The target is the carrier domain of the nonribosomal peptide synthetase valB from Aspergillus terreus.

Target sequence: KEVTDDQAFMQQAWADVLGISSDEIGCGDNFFDIGGNSIRAIHLIARLRKSGHKLSVEEVFRARTLAYMVSKTSVSN

Starting design, a 71-residue minibinder: MSEKERALALAREALEQFVKILEKAEESGTVSEEIREEFEGALDVAEFLKENEDSPFVKKVRSFFERWRNR

Folding the sequences together gives this model.
């Protein structure tokens, strides 16, 4: 499977929020297992909102994998 | 605990902690641009909680947002 633009964007968004390199984030990683927490989740939600990406708050807090979160994210016009 | 109940608990904790940050910032008289940008994310979390439970933090976050918008 190839990396999509949406996956690359989400990977970088996580990296920015977590303060780590995007190279340290794999598609099977769980946001809360690699340094995420409740406040960082709010930051992620705000960042996605500013970039025009839409992801339900529930899906962010379900704390599943990067790949899963990408699959639940849509891009608004 | 179901995944939804866990998600609600994490969201509740997030909003509670954000409210504490806002209360400290208000006492100091300054709110950073980063916190200001996070208001919108916090409002989204508040809507999620409001749709699923009654939470005192929803009202607090909205009140802070309105005061902050008006300076």
């Amino acid at each position: 499977k190839e990396v999509t633009d949406d996956q690359a964007f989400m990977q970088q968004a996580w990296a920015d929020v977590l303060g780590i390199s995007s190279d340290e984030i794999g598609c099977g990683d769980n946001f809360f297992d690699i340094g995420g927490n409740s406040i960082r989740a709010i930051h992620l939600i705000a960042r996605l909102r500013k970039s025009g990406h839409k992801l339900s708050v529930e899906e962010v807090f379900r704390a599943r994998t990067l790949a899963y979160m990408v699959s639940k994210t849509s891009v608004s016009n | 605990m179901s995944e939804k109940e866990r998600a609600l608990a994490l969201a509740r904790e997030a909003l509670e902690q954000f409210v504490k940050i806002l209360e400290k910032a208000e006492e100091s008289g300054t709110v950073s641009e980063e916190i200001r940008e996070e208001f919108e994310g916090a409002l989204d979390v508040a809507e999620f909680l409001k749709e699923n439970e009654d939470s005192p933090f929803v009202k607090k976050v909205r009140s802070f947002f309105e005061r902050w918008r008006n300076r």

The target's site is mostly helical. It combines nonpolar Phe32, Ile39, Ile42, Ile45, Ala46, Val57 and Phe61 with polar Ser38 and His43 and charged Arg49, Lys50, Glu58, Arg62 and Arg64. The binder faces it with helices 1 and 2.

All structures and outcomes here come from computation, not measurement. Each variant is made from, and compared with, the best design so far, called the template.

## Positions 7 and 38

What happens with Ala7→Ile + Glu38→Leu, one edit on each helix? The variant ranks better. Ala7 touches only the target's Phe61, whereas Ile7 also reaches Glu58 and Arg62. Leu38 keeps the glutamate's contact with target His43 and adds Ile42. Broader nonpolar packing probably helps, though neither edit can be credited alone. Both enter the template.

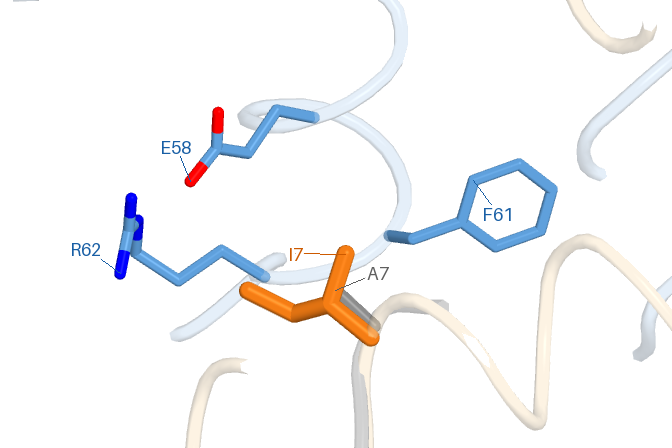
Ala7→Ile beside target Glu58, Phe61 and Arg62, with the old side chain gray, the new one orange and target residues blue. These views use one predicted model apiece and draw its polar contacts as dashes; the description keeps to bonds found in a majority of the models.

## Positions 14 and 48

How does Ala14→Trp + Phe48→Arg fare? It ranks far worse. In the template, Ala14 nestles against target Ser38, Ile42 and Phe61, while Phe48 lies on Val57 and Glu58. The variant cannot be placed reliably, so crowding by tryptophan is only a plausible guess.

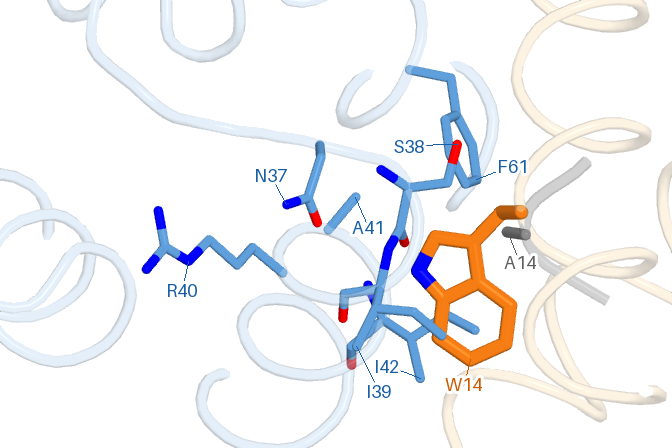
Ala14→Trp laid onto the template's pose, near target Ser38, Ile42 and Phe61.

## Positions 14 and 44

And Ala14→Ile + Asp44→Leu? Predicted affinity falls. Ile14 meets the same target residues as alanine, but nearby binder contacts rearrange, suggesting that the extra bulk is awkward. On helix 2, Leu44 rests on target Ile45 and Arg49, and that arginine loses its salt bridges to binder Asp44 and Glu40.

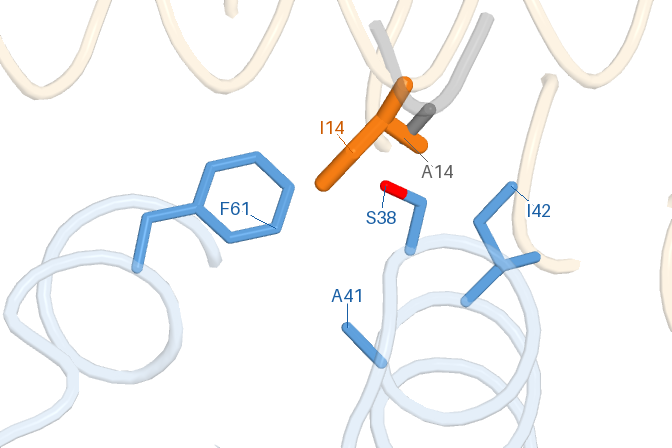
Ala14→Ile among target Ser38, Ala41, Ile42 and Phe61.

## Positions 10 and 44

What do Leu10→Gln + Asp44→Glu do? The ranking barely moves, and the template stays. Gln10 keeps leucine's contact with target Phe61 but loses Phe32. Glu44 preserves the charge and the salt bridge to target Arg49, although binder Glu40 loses its own.

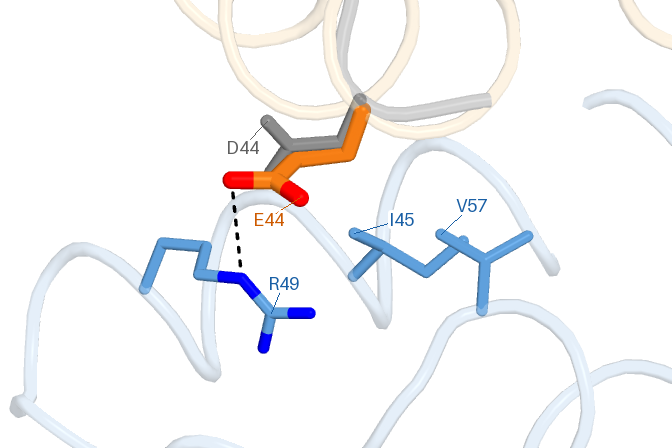
Asp44→Glu near target Ile45, Arg49 and Val57.

## Positions 4 and 10

Where does Lys4→Gln + Leu10→Ala land? About level with the template, which is retained. Gln4 gives up lysine's salt bridge to target Glu58, and Ala10 touches Phe61 without reaching Phe32. Neither lost contact appears essential.

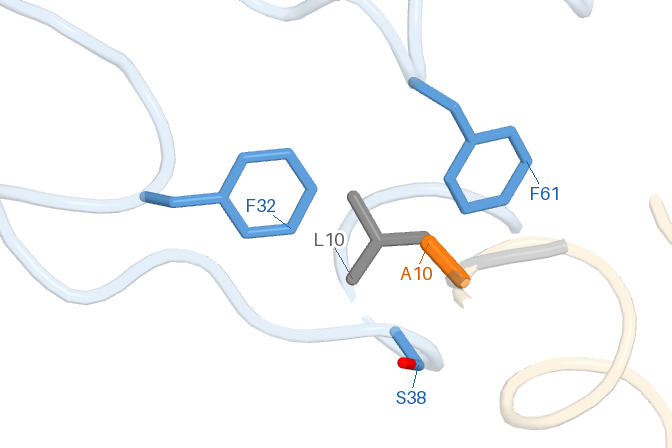
Leu10→Ala beside target Phe32, Ser38 and Phe61.

## Positions 6 and 42

What would you expect from Arg6→Glu + Ala42→Ile? It underperforms heavily in silico. Arg6 only grazes target Phe61 and Arg62, and Glu6 makes no lasting contact. Binder position 42 touches the target's Ile42 both before and after. Binder Glu40 loses its bridge to Arg49, but that has been tolerated already, so the contacts leave this drop unexplained.

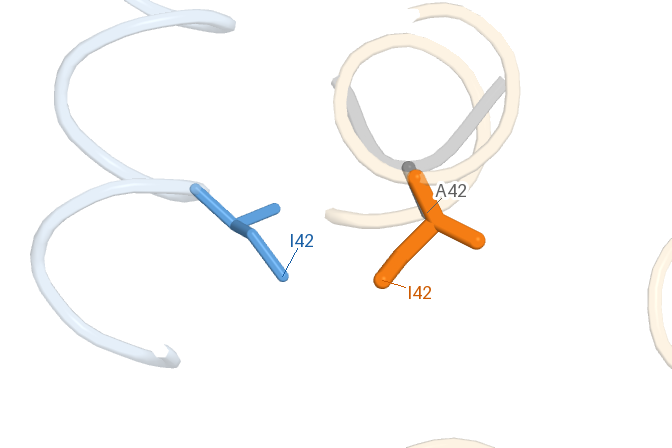
The binder's Ala42→Ile against the target's Ile42.

## Positions 13 and 48

Which way does Glu13→Tyr + Phe48→Arg go? It ranks worse. Tyr13 touches target Ser38, as glutamate does. Arg48 stays on Val57 and Glu58 and forms a salt bridge with the latter, while binder Lys4 loses its bridge there. A charge pair may be a poor substitute for an aromatic ring over valine, though tyrosine could share the blame.

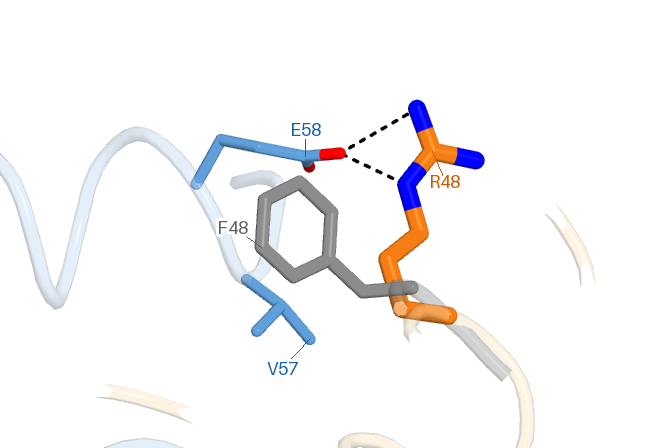
Phe48→Arg beside target Val57 and Glu58.

## Positions 14 and 38

How about Ala14→Gly + Leu38→Asn? Predicted affinity holds roughly steady, and neither edit is kept. Gly14 loses most of alanine's packing, while Asn38 keeps target His43 and trades Ile42 for Ala46. A new hydrogen bond from the backbone of binder Leu10 to target Ser38 may compensate.

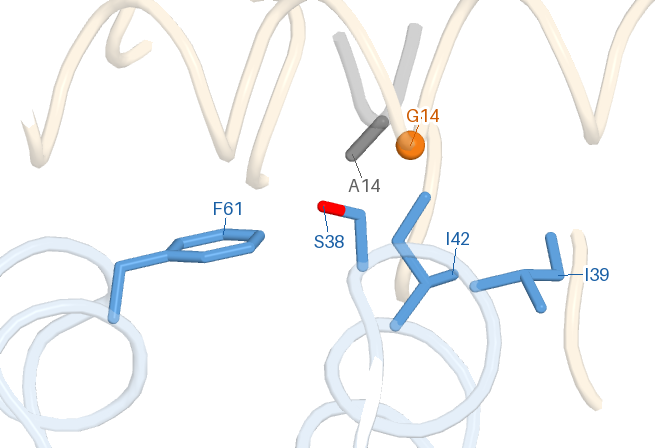
Ala14→Gly near target Ser38, Ile39, Ile42 and Phe61.

## Positions 38 and 44

What follows from Leu38→Tyr + Asp44→Gln? Essentially a tie, so the template stands. Tyr38 adds target Ile39 to leucine's contacts with Ile42 and His43. Neutral Gln44 lies against Ile45 and Arg49, and both salt bridges to that arginine disappear. Their loss alone therefore seems a weak explanation for earlier drops.

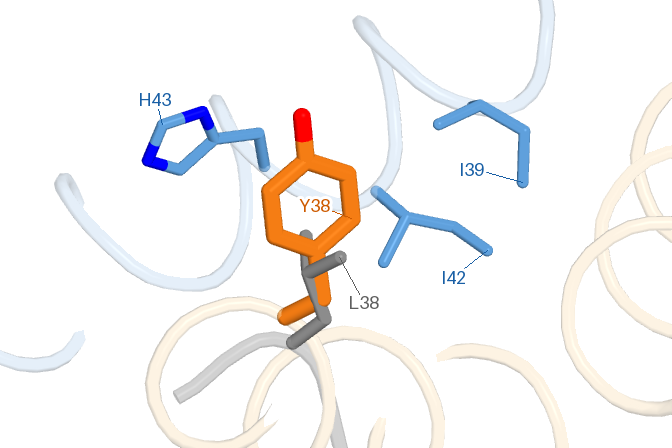
Leu38→Tyr against target Ile39, Ile42 and His43.

## Positions 44 and 45

How do the adjacent edits Asp44→Met + Val45→Tyr perform? Predicted affinity falls sharply. Met44 packs against target Arg49 without aspartate's salt bridge. Tyr45 keeps valine's partners, target Val57 and Phe61, adds Ile42 and Ile45, and hydrogen-bonds to the Ile42 backbone. Yet binder Ala11 and Ala14 both lose Phe61, suggesting that the large ring displaces helix 1.

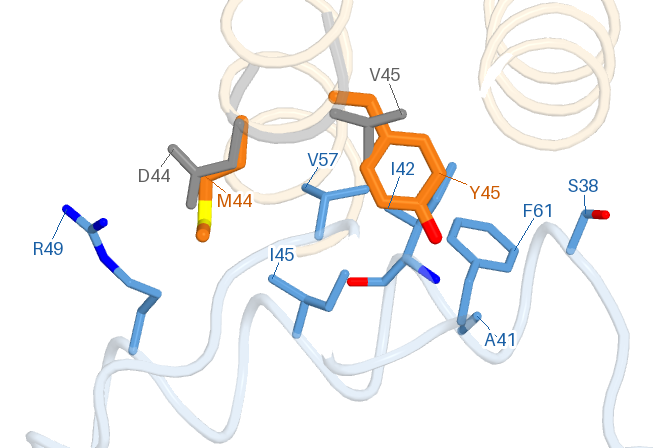
Asp44→Met + Val45→Tyr among target Ile42, Ile45, Arg49, Val57 and Phe61.

## Positions 7 and 13

What about two aromatics, Ile7→Trp + Glu13→Tyr? The variant underperforms in silico. Trp7 reaches the same three target residues as isoleucine, and Tyr13 now only brushes Ser38. Binder Glu3 loses its packing on target Arg62, and Lys4 and Glu40 lose salt bridges. Tryptophan may disturb its neighbours without finding new partners.

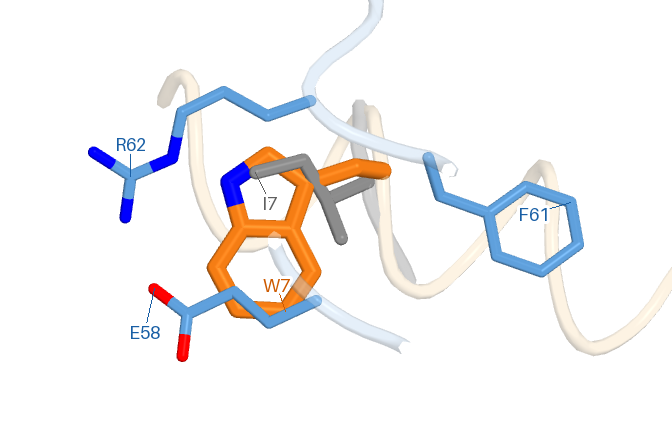
Ile7→Trp beside target Glu58, Phe61 and Arg62.

## Positions 26 and 41

Where would you place Glu26→Met + Gly41→Ala? It outperforms the template in silico. Position 26 makes no lasting target contact with either side chain. Gly41 merely skims the target, whereas Ala41 sets its methyl group against Ile45 and Ala46. Alanine also favors helices more than glycine does, making it the likelier contributor, though it is not tested alone. Both edits enter the template.

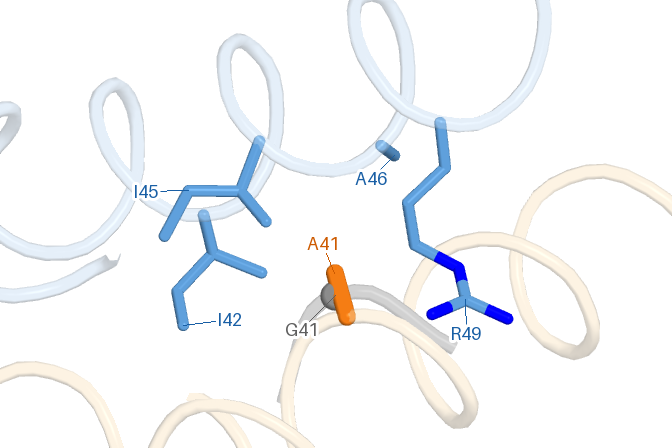
Gly41→Ala near target Ile42, Ile45, Ala46 and Arg49.

## Positions 7 and 34

What does Ile7→Lys + Glu34→Ser bring? A worse ranking. Lys7 keeps isoleucine's partners and bridges to target Glu58, but binder Lys4 loses that bridge, and the new positive charge sits near target Arg62. Repulsion may outweigh the attraction. Ser34 gives up only a faint contact with target His43.

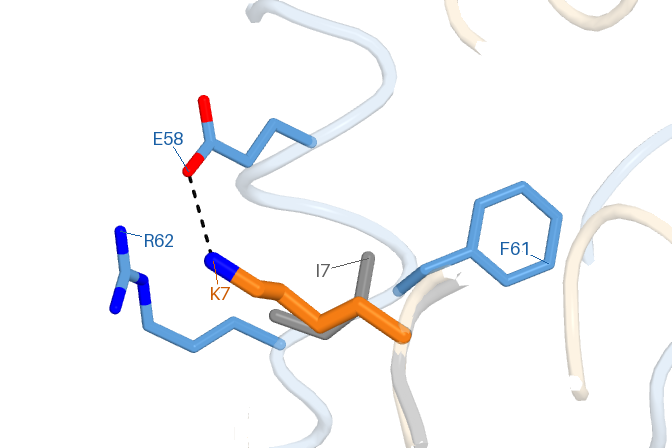
Ile7→Lys beside target Glu58, Phe61 and Arg62.

## Positions 14 and 48 again

And Ala14→Ile + Phe48→Asn? This variant ranks far worse. No dependable pose emerges, so its contacts are unknown. It plausibly combines crowding near target Ile42 and Phe61 with lost aromatic cover over Val57.

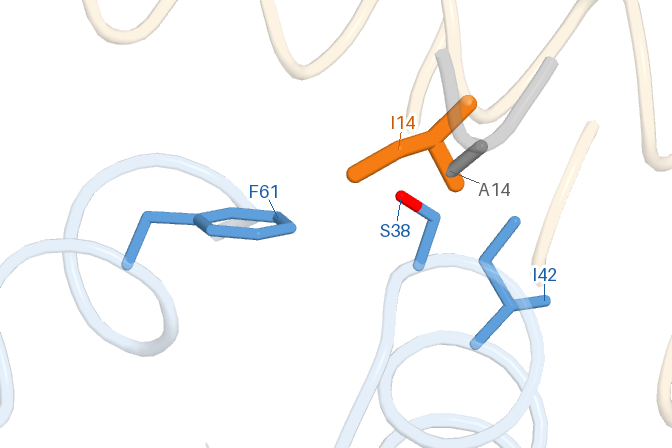
Ala14→Ile with target Ser38, Ile42 and Phe61.

## Positions 14 and 42

How does Ala14→Ser + Ala42→Trp compare? Predicted affinity falls. Ser14 retains alanine's three partners, and binder position 42 hardly meets target Ile42 with either side chain. The backbone hydrogen bond from binder Leu10 to target Ser38 disappears, but the contacts otherwise explain little.

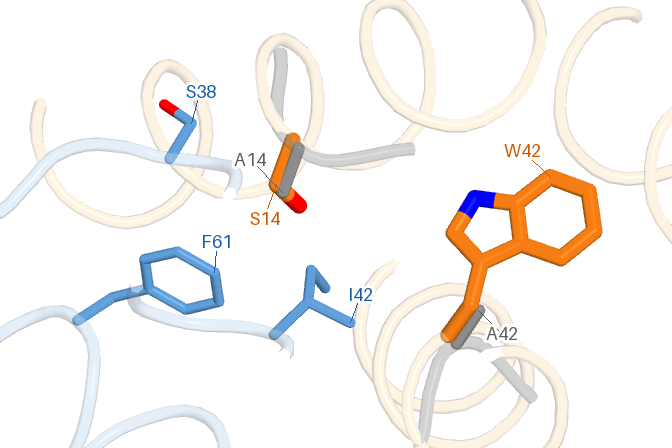
Ala14→Ser + Ala42→Trp near target Ser38, Ile42 and Phe61.

## Positions 11 and 14

What comes of Ala11→Arg + Ala14→Gly? A large fall in predicted affinity. Both alanines lie against target Phe61 in the template, and the variant has no trustworthy placement. Since Gly14 is tolerated in an earlier pairing, suspicion falls on the long, charged arginine in a tight nonpolar spot.

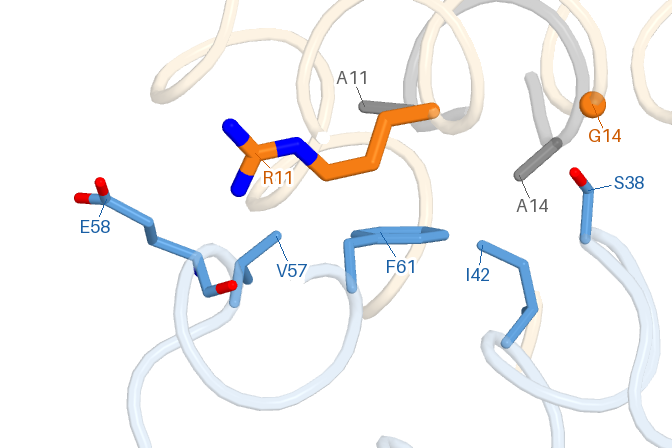
Ala11→Arg + Ala14→Gly laid onto the template's pose, near target Ser38, Ile42, Val57, Glu58 and Phe61.

## Positions 4 and 13

What is the effect of Lys4→Arg + Glu13→Thr? The ranking is about the same, and the template remains. Arg4 loses lysine's bridge to target Glu58. Thr13 still touches Ser38, without glutamate's hydrogen bond. Both polar interactions appear dispensable.

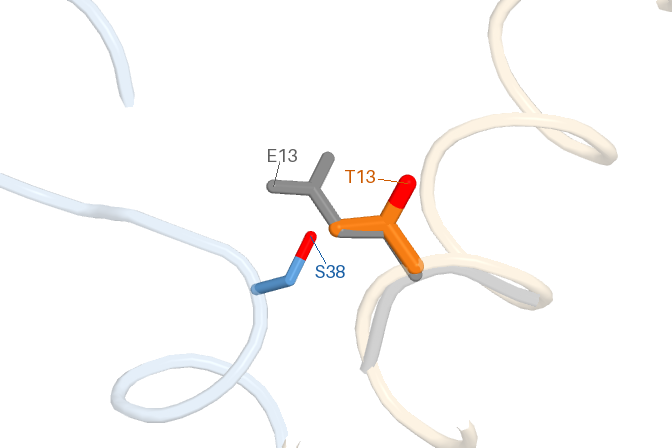
Glu13→Thr beside target Ser38.

## Positions 44 and 48

How does Asp44→Leu + Phe48→Ala turn out? It ranks far worse. Leu44 touches target Arg49, but both salt bridges there vanish. Ala48 keeps contact with Val57 and no longer reaches Glu58. Because Gln44 sheds the same bridges without penalty, the missing ring is the likelier cause, although leucine may contribute.

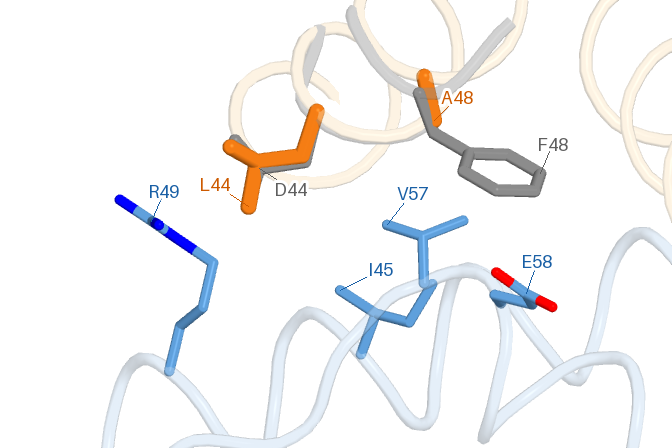
Asp44→Leu + Phe48→Ala near target Ile45, Arg49, Val57 and Glu58.

## What the target wants

The best design carries Ala7→Ile + Glu26→Met + Glu38→Leu + Gly41→Ala. It ranks far better than the start, and its interface is predicted with confidence.

Final sequence: MSEKERILALAREALEQFVKILEKAMESGTVSEEIRELFEAALDVAEFLKENEDSPFVKKVRSFFERWRNR

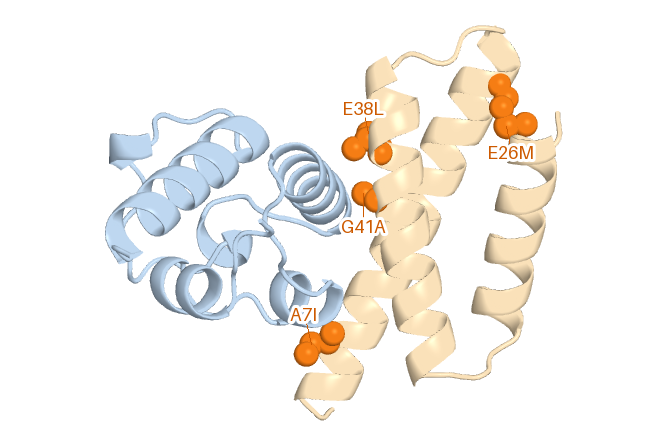
The whole final complex, with the target pale blue, the binder pale orange and side chains that differ from the start as orange spheres.

The predictions favor closely fitted nonpolar packing, though paired edits make each preference an inference. On helix 1, they favor isoleucine at 7 and small residues at 11 and 14, all against target Phe61. On helix 2, they favor alanine at 41 against target Ile45 and Ala46, valine at 45 against Ile42, Val57 and Phe61, and phenylalanine at 48 over Val57 and Glu58. Leucine suits position 38, although variants with asparagine or tyrosine rank similarly.

Around this core, binder Glu3 pairs with target Arg62 and Arg64, Glu37 with Lys50, and Glu40 and Asp44 with Arg49. Glu3 and Glu37 are never edited, while the Arg49 bridges can be lost without a change in rank. Binder positions 4, 10, 13 and 44 each accept some substitution.

The predictions argue against bulk at binder positions 11, 14, 42 and 45, lysine or tryptophan at 7, and replacing Phe48. Variants with tyrosine at 13 or a nonpolar residue at 44 also rank worse, though always alongside another suspect edit. Above all, the predictions favor side chains sized to their place over ones that simply add contacts.